# A nanobody against an acidic helical site on a CopG family regulator

Target, a CopG family transcriptional regulator from Candidatus Lokiarchaeota archaeon: MVEKEEETQKKRITVGLDDFDHKVVNKMAINRKLSLSEVVRTIVHQWIEYNPDLLKKNYDIDFKEITDELRQESYEISLDKSLKSFEKEIIKELPEFFELVESISTEDLADHFDVDTRVIKRIMFIHGKEIKKQGLNLKLKNNVIYKEMD

Starting nanobody (VHH): QVQLQESGGGLVQAGGSLRLTCALSERDSSIKALGWFRQPPGKEREFVASLSLRIPWTHYTDSVKGRFTISRDNAENTLYLQMNSLKTEDTAVYYCAAGKRIIGIRAEYFQYWGQGTQVTVSS

Predicted structure:
Amino acid sequence: MVEKEEETQKKRITVGLDDFDHKVVNKMAINRKLSLSEVVRTIVHQWIEYNPDLLKKNYDIDFKEITDELRQESYEISLDKSLKSFEKEIIKELPEFFELVESISTEDLADHFDVDTRVIKRIMFIHGKEIKKQGLNLKLKNNVIYKEMD
Amino acid sequence: QVQLQESGGGLVQAGGSLRLTCALSERDSSIKALGWFRQPPGKEREFVASLSLRIPWTHYTDSVKGRFTISRDNAENTLYLQMNSLKTEDTAVYYCAAGKRIIGIRAEYFQYWGQGTQVTVSS
């Protein structure tokens, strides 16, 4: 089993603690040789881990759904969202292509440009505004790309 | 490397017919479209017709629609151009071409070319 490296980026919030809570948290930090923020982070984590039923019943929060959202967000963030030169070239050719063809599968369009189908999906989902700048309103449904009339 | 060889050109009277044949020397799975271009005397090469090997798509330049038919015999690895109701303006050297994109009407999209066959239509 391969362990992942420690995550280096944390989301930050600023909270005020009353004097009692601050003294308790500070003493916990001293006892465990941790920073104040590390202690607060541990308390929040333990409360979340110990209360899955309360979170689901009272807040409609499901841990599986949160995990799936984080996985999707990490995937989208890890993708470079910049417009690549070769993607710009493909987008420039789309108006002429769709003058000749009314609809096409993502696989056949990828084959036309000799690219992976993920490139076509990226252009459609990430660079849709660049396509609209060319005067096209394209839709993807059931793995088929077509012009939308309206 | 695939080689393309045209045949079937010649002299014909206006209103007549010719069938051009293009033999491809080998199968190349990277070839996805086939087409015909022509070069009239003193003019640049122009698109005539093309078809896709991957999807049911054919396209003709306007001046030949209804008169010319592009077709393929996959078993013989051969492309055809049936030319009917020929006109003097159809006089040109006709070129067979093969490309790596699934459709195309621009010469830039075709990587392999034949040597050409002369078609001359007399009045």

The site is mostly helical, with the target's hydrophobic F97 and L100 lying among the acidic E93, E96, D108 and D111 and the rings of H112 and F113. Numbering runs sequentially along each chain and follows no antibody scheme. Every structure and binding outcome here is computed, not measured.

The starting binder reaches the hydrophobic patch with W57 and H59 of CDR2 and I103 and I105 of CDR3, while its I55 and I102 rest against target D108. Its basic residues meet the acids: K32 and R54 pair with target D111, R101 with target E93, and R106 with target E96.

## Round 1: I105S/Y109R

As a result of I105S/Y109R, predicted affinity increases over the starting design. In CDR3, Y109 offers a hydrogen bond to target E93, whereas R109 lies against target E93 and E96 and forms salt bridges with them. The binder's I105 rests on target L100, which the smaller serine only grazes.

A positive charge between glutamates plausibly outweighs the lost hydrophobic contact, although neither mutation is tested alone. Both carry forward.

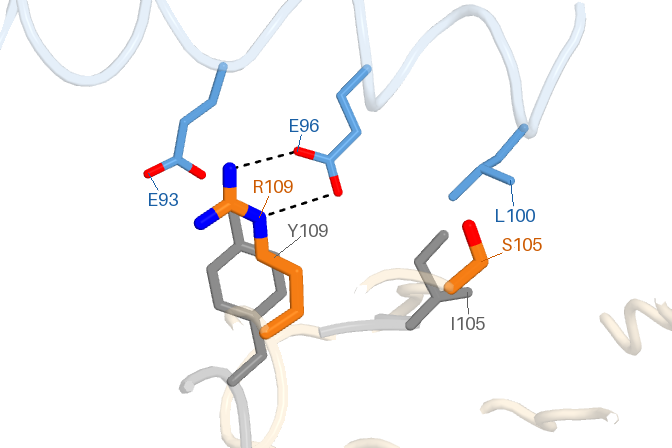
Y109R and I105S beside target E93, E96 and L100, with old side chains in gray, new ones in orange and target residues in blue. These views use one predicted model apiece and draw its polar contacts as dashes; only those that persist from model to model count as bonds in the text.

## Round 2: I103V/R106Q/R109L

I103V/R106Q/R109L: a far worse binder than the best design so far, by prediction. Valine shortens the CDR3 side chain that covers target F97 and L100, while glutamine and leucine remove positive charges facing target E93 and E96.

The variant cannot be placed reliably on the target, so its new contacts are unknown. Lost packing, lost charge pairing or both could be responsible, and the mutations are dropped.

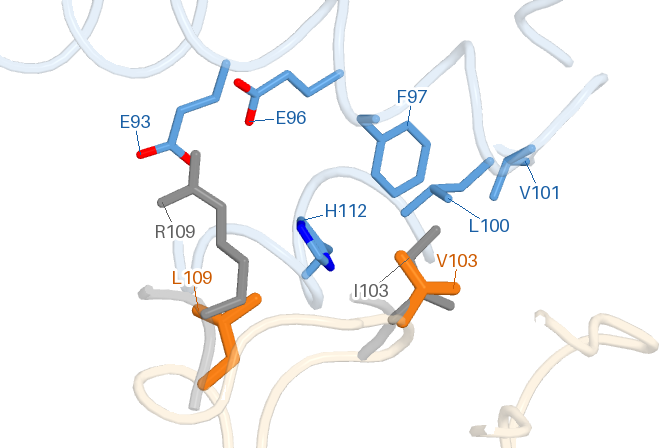
I103V and R109L with target E93, E96, F97, L100, V101 and H112.

## Round 3: I103D/R109Q

The I103D/R109Q change seems to hurt predicted binding badly. Before it, the binder's I103 sits on target F97 and L100, and its R109 pairs with target E93 and E96. After it, no dependable complex emerges.

A carboxylate is costly to bury against nonpolar residues, especially amid other acids, and glutamine can form hydrogen bonds but no salt bridge. Either could explain the loss, and neither mutation is kept.

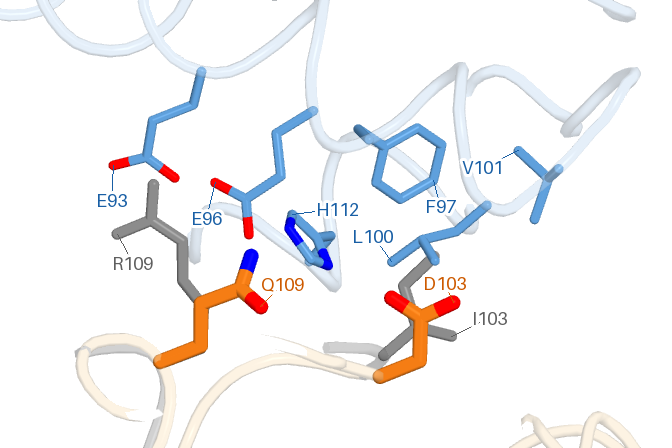
I103D and R109Q laid onto the earlier design's pose, near target E93, E96, F97 and L100.

## Round 4: I102V

I102V leaves the nanobody a weaker predicted binder. In CDR3, I102 fits against target D108, D111 and H112, and its backbone hydrogen-bonds to that histidine. With valine, the binding geometry becomes uncertain.

Valine keeps the branching and the backbone groups but is one carbon smaller. Since this is the only mutation, the result suggests that isoleucine's extra reach matters here. I102 stays.

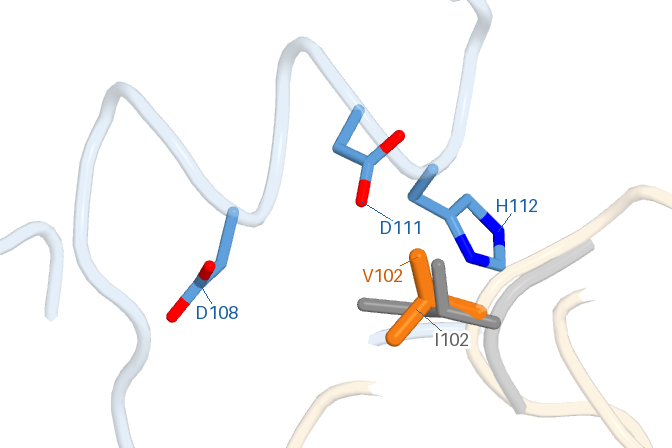
I102V beside target D108, D111 and H112.

## Round 5: R101G/I103F

As a result of R101G/I103F, modelled affinity decreases sharply. The binder's R101 forms a salt bridge with target E93 and leans on target H112. Glycine can do neither and may also loosen CDR3, while phenylalanine brings a bulkier, flat side chain to the position facing target F97 and L100.

No trustworthy structure shows whether the ring fits, and the two effects cannot be separated. The best design so far is unchanged.

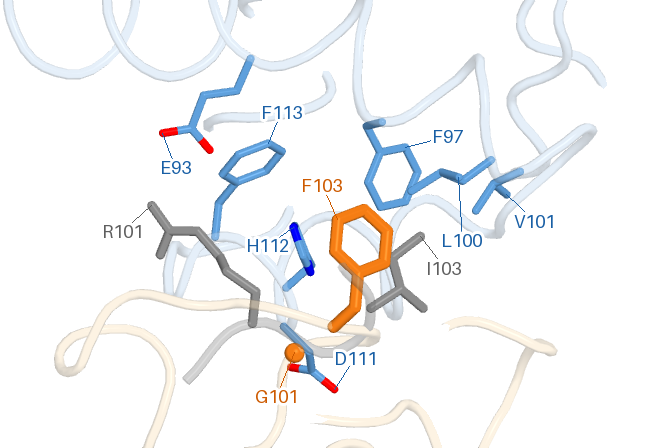
R101G and I103F with target E93, F97, L100, H112 and F113.

## Round 6: R106V

R106V: a much worse binder in the prediction. The CDR3 arginine lies along target E96 and forms a salt bridge with it, whereas the valine variant finds no convincing position on the target.

This single mutation ties the loss to position 106. Valine is short, branched and neutral, so the missing feature could be reach, charge or both. The arginine is retained.

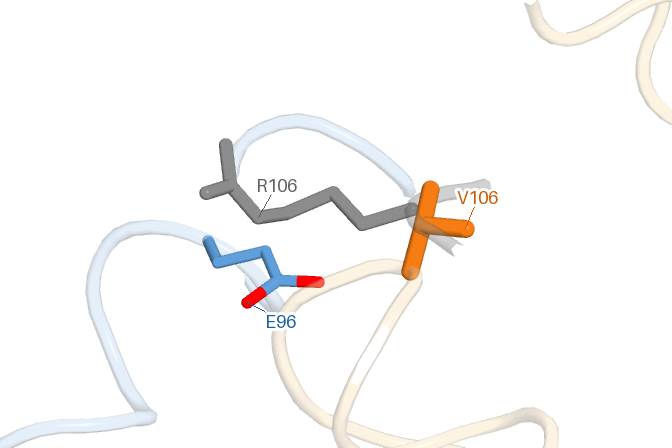
R106V laid onto the earlier design's pose, next to target E96.

## Round 7: G104S

The G104S change seems to help predicted binding. The CDR3 glycine only skims target L100, and serine makes similarly faint contact with target E96 and L100. Next door, however, the binder's I103 now also packs against target V101.

Serine allows fewer backbone conformations than glycine, so it may act by settling the loop and seating its neighbor. G104S joins the best design so far.

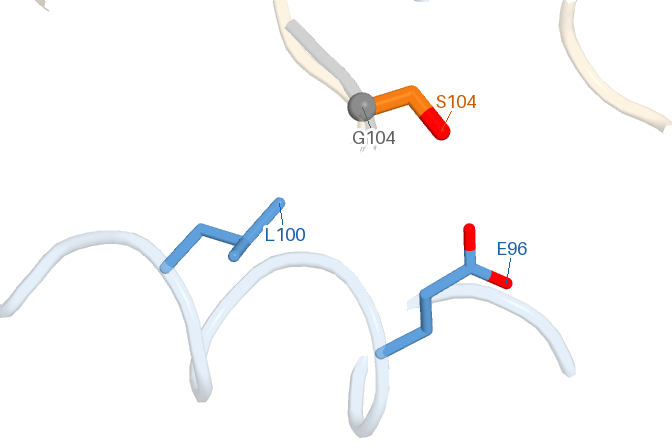
G104S near target E96 and L100.

## Round 8: D28S/Q111N

D28S/Q111N leaves the nanobody a stronger predicted binder. Neither position 28 in CDR1 nor position 111 in CDR3 touches the target consistently, before or after, so the contacts do not explain the gain.

Removing a negative charge might ease the approach to an acidic surface, but that is conjecture, and either mutation could be responsible. Both carry forward.

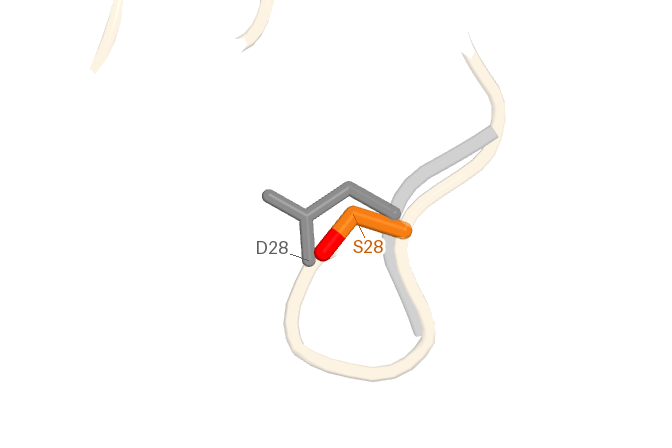
D28S, with no target residue close enough to be drawn.

## Round 9: K32L/R109K

As a result of K32L/R109K, computed affinity decreases greatly. In CDR1, K32 rests on target D111, hydrogen-bonds to its backbone and forms salt bridges with target D111 and D114. Leucine hardly reaches target D111. At binder position 109, lysine keeps the charge but loses the salt bridges to target E93 and E96, merely brushing the former.

Elsewhere, the binder's R54 gains a salt bridge to target D108, while its I55 and R106 stop packing against target D108 and E96, respectively. The contacts hint that charge alone is insufficient at 109, but K32L could also account for the drop. Both mutations are discarded.

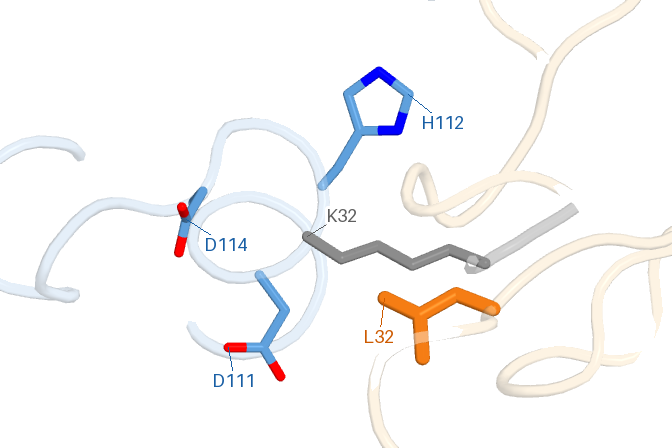
K32L beside target D111, H112 and D114.

## Round 10: S104V/R109Y

S104V/R109Y: a far worse binder, as modelled. Valine adds branched bulk where serine lightly meets target E96 and L100, and tyrosine removes the charge that pairs with target E93 and E96. The resulting complex is too uncertain to read.

The starting design forms an interface with Y109, so tyrosine is not impossible there, and crowding at 104 may contribute. Neither mutation carries forward.

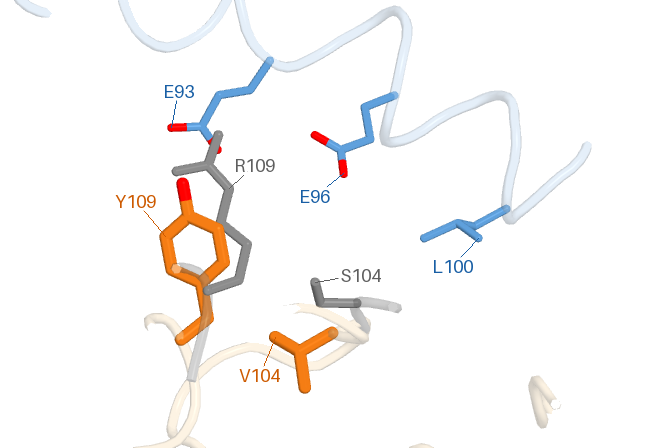
S104V and R109Y with target E93, E96 and L100.

## Round 11: I102V/R106Y

The I102V/R106Y change seems to hurt expected binding severely. It trims the side chain lying on target D108, D111 and H112 and replaces a charged partner of target E96 with a neutral ring. No reliable bound arrangement results.

I102V is already unfavorable alone in round 4, and the larger loss here suggests an added cost from tyrosine, though the surrounding design has changed since. The pair is dropped.

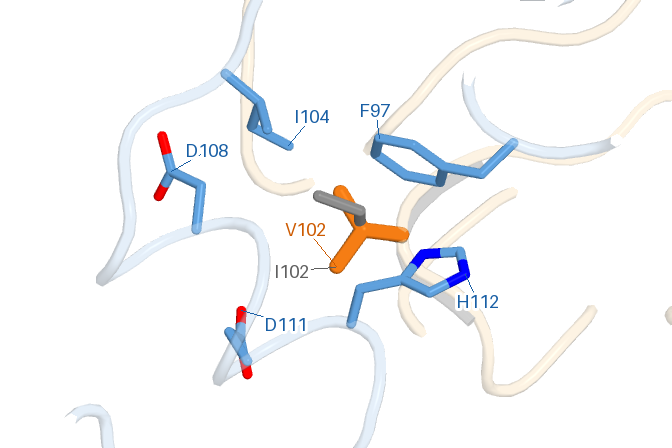
I102V among target F97, I104, D108, D111 and H112.

## Round 12: I103L/R109Y

I103L/R109Y leaves the nanobody a much weaker predicted binder. The binder's I103 by now covers target F97, L100 and V101, and leucine offers the same size with different branching. Tyrosine again gives up the salt bridges to target E93 and E96.

The variant's contacts cannot be assigned with confidence. Because round 10 shares R109Y and a similar loss, this result says little about leucine itself. The best design so far stands.

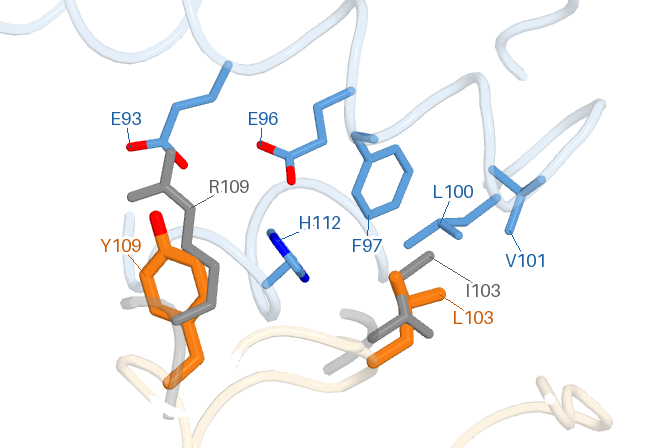
I103L and R109Y near target E93, E96, F97, L100 and V101.

## Round 13: K100R/S104A/R106K

As a result of K100R/S104A/R106K, predicted affinity increases. All three lie in CDR3. The binder's R100, like the lysine before it, only grazes target H112 and D114. Its A104 keeps a faint touch on target L100 and loses the one on target E96. Its K106 still lies against target E96, though without arginine's salt bridge.

These contacts offer no clear reason for the gain. They do suggest that the hydroxyl at 104 and the salt bridge at 106 are dispensable in this combination. Set beside valine and tyrosine, lysine points to a preference at 106 for a long, flexible, positive side chain. All three mutations are kept.

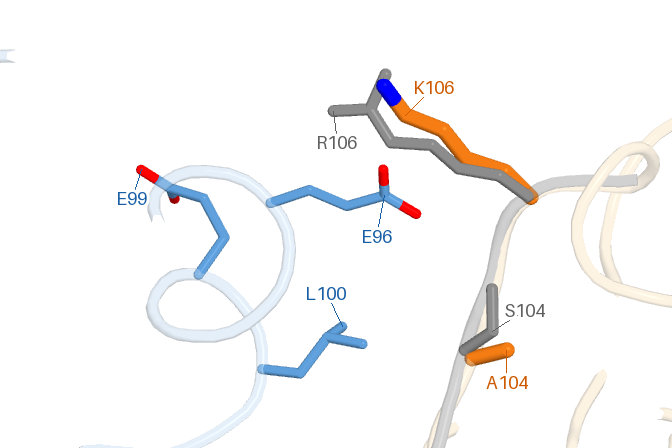
S104A and R106K beside target E96, E99 and L100.

## Round 14: R54G/R101L

R54G/R101L: a far worse binder, according to the calculation. Glycine removes the CDR2 side chain that pairs with target D111. Leucine in CDR3 could in principle still lean on target H112, but it cannot replace the salt bridge to target E93.

The variant has no well-defined placement. Losing positive charge toward both acidic regions is a likely cause, with each mutation's share unknown. Both arginines stay.

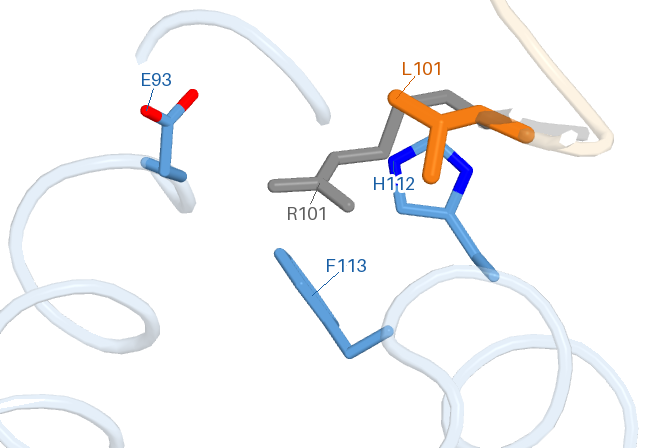
R101L with target E93, H112 and F113.

## Round 15: A33S/W57F/I103A

The A33S/W57F/I103A change seems to hurt predicted binding. Position 33 in CDR1 makes no lasting target contact either way. In CDR2, F57 packs against target L100 and V101 but lacks the indole NH with which tryptophan can hydrogen-bond to the target's L100 backbone. In CDR3, A103 scarcely reaches target F97, L100, V101 and H112, while S105 now rests on target L100.

The new contacts apparently fail to offset the lost hydrogen bond and thinner hydrophobic cover, though no single mutation can be blamed. None is kept.

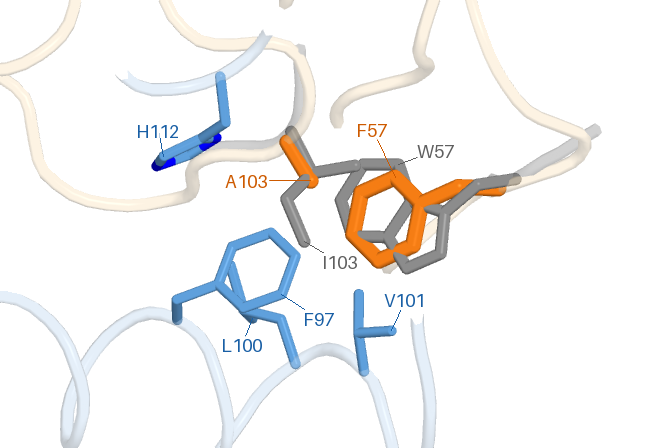
W57F and I103A near target F97, L100, V101 and H112.

## The best design

The best design overall comes from round 13 and carries D28S/K100R/G104A/I105S/R106K/Y109R/Q111N relative to the start. It is predicted to bind far better than the starting nanobody, and its interface is modelled with confidence.

Final sequence: QVQLQESGGGLVQAGGSLRLTCALSERSSSIKALGWFRQPPGKEREFVASLSLRIPWTHYTDSVKGRFTISRDNAENTLYLQMNSLKTEDTAVYYCAAGRRIIASKAERFNYWGQGTQVTVSS

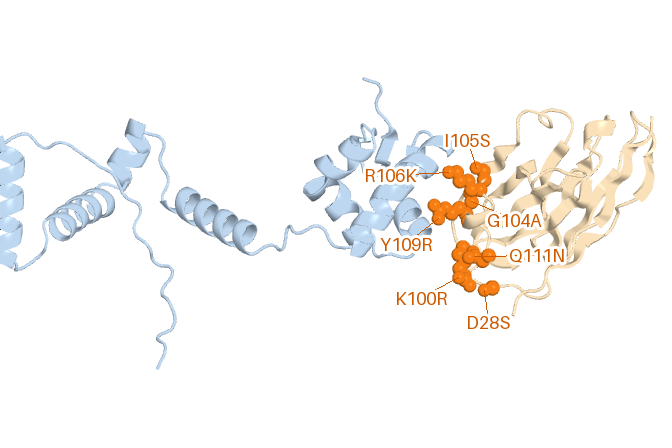
The whole final complex, with the target in pale blue, the binder in pale orange and the side chains that differ from the start as orange spheres.

## What this target wants from a binder

The predictions favor closely fitted hydrophobic residues surrounded by long, positive side chains. The binder's I102 fits against target D108, D111 and H112, and its I103 covers target F97, L100 and V101, with binder W57 adding packing and a backbone hydrogen bond at target L100. Around them, binder K32 and R54 pair with target D111, R101 with target E93, and R109 with target E93 and E96. Binder position 106 accepts lysine or arginine against target E96, and position 104 appears to suit a small residue such as serine or alanine.

The clearest changes to avoid are valines at binder positions 102 and 106, each unfavorable alone. On the less direct evidence of combined mutations, the predictions also disfavor shrinking or charging I103, replacing R109, and stripping positive charge from K32, R54 or R101.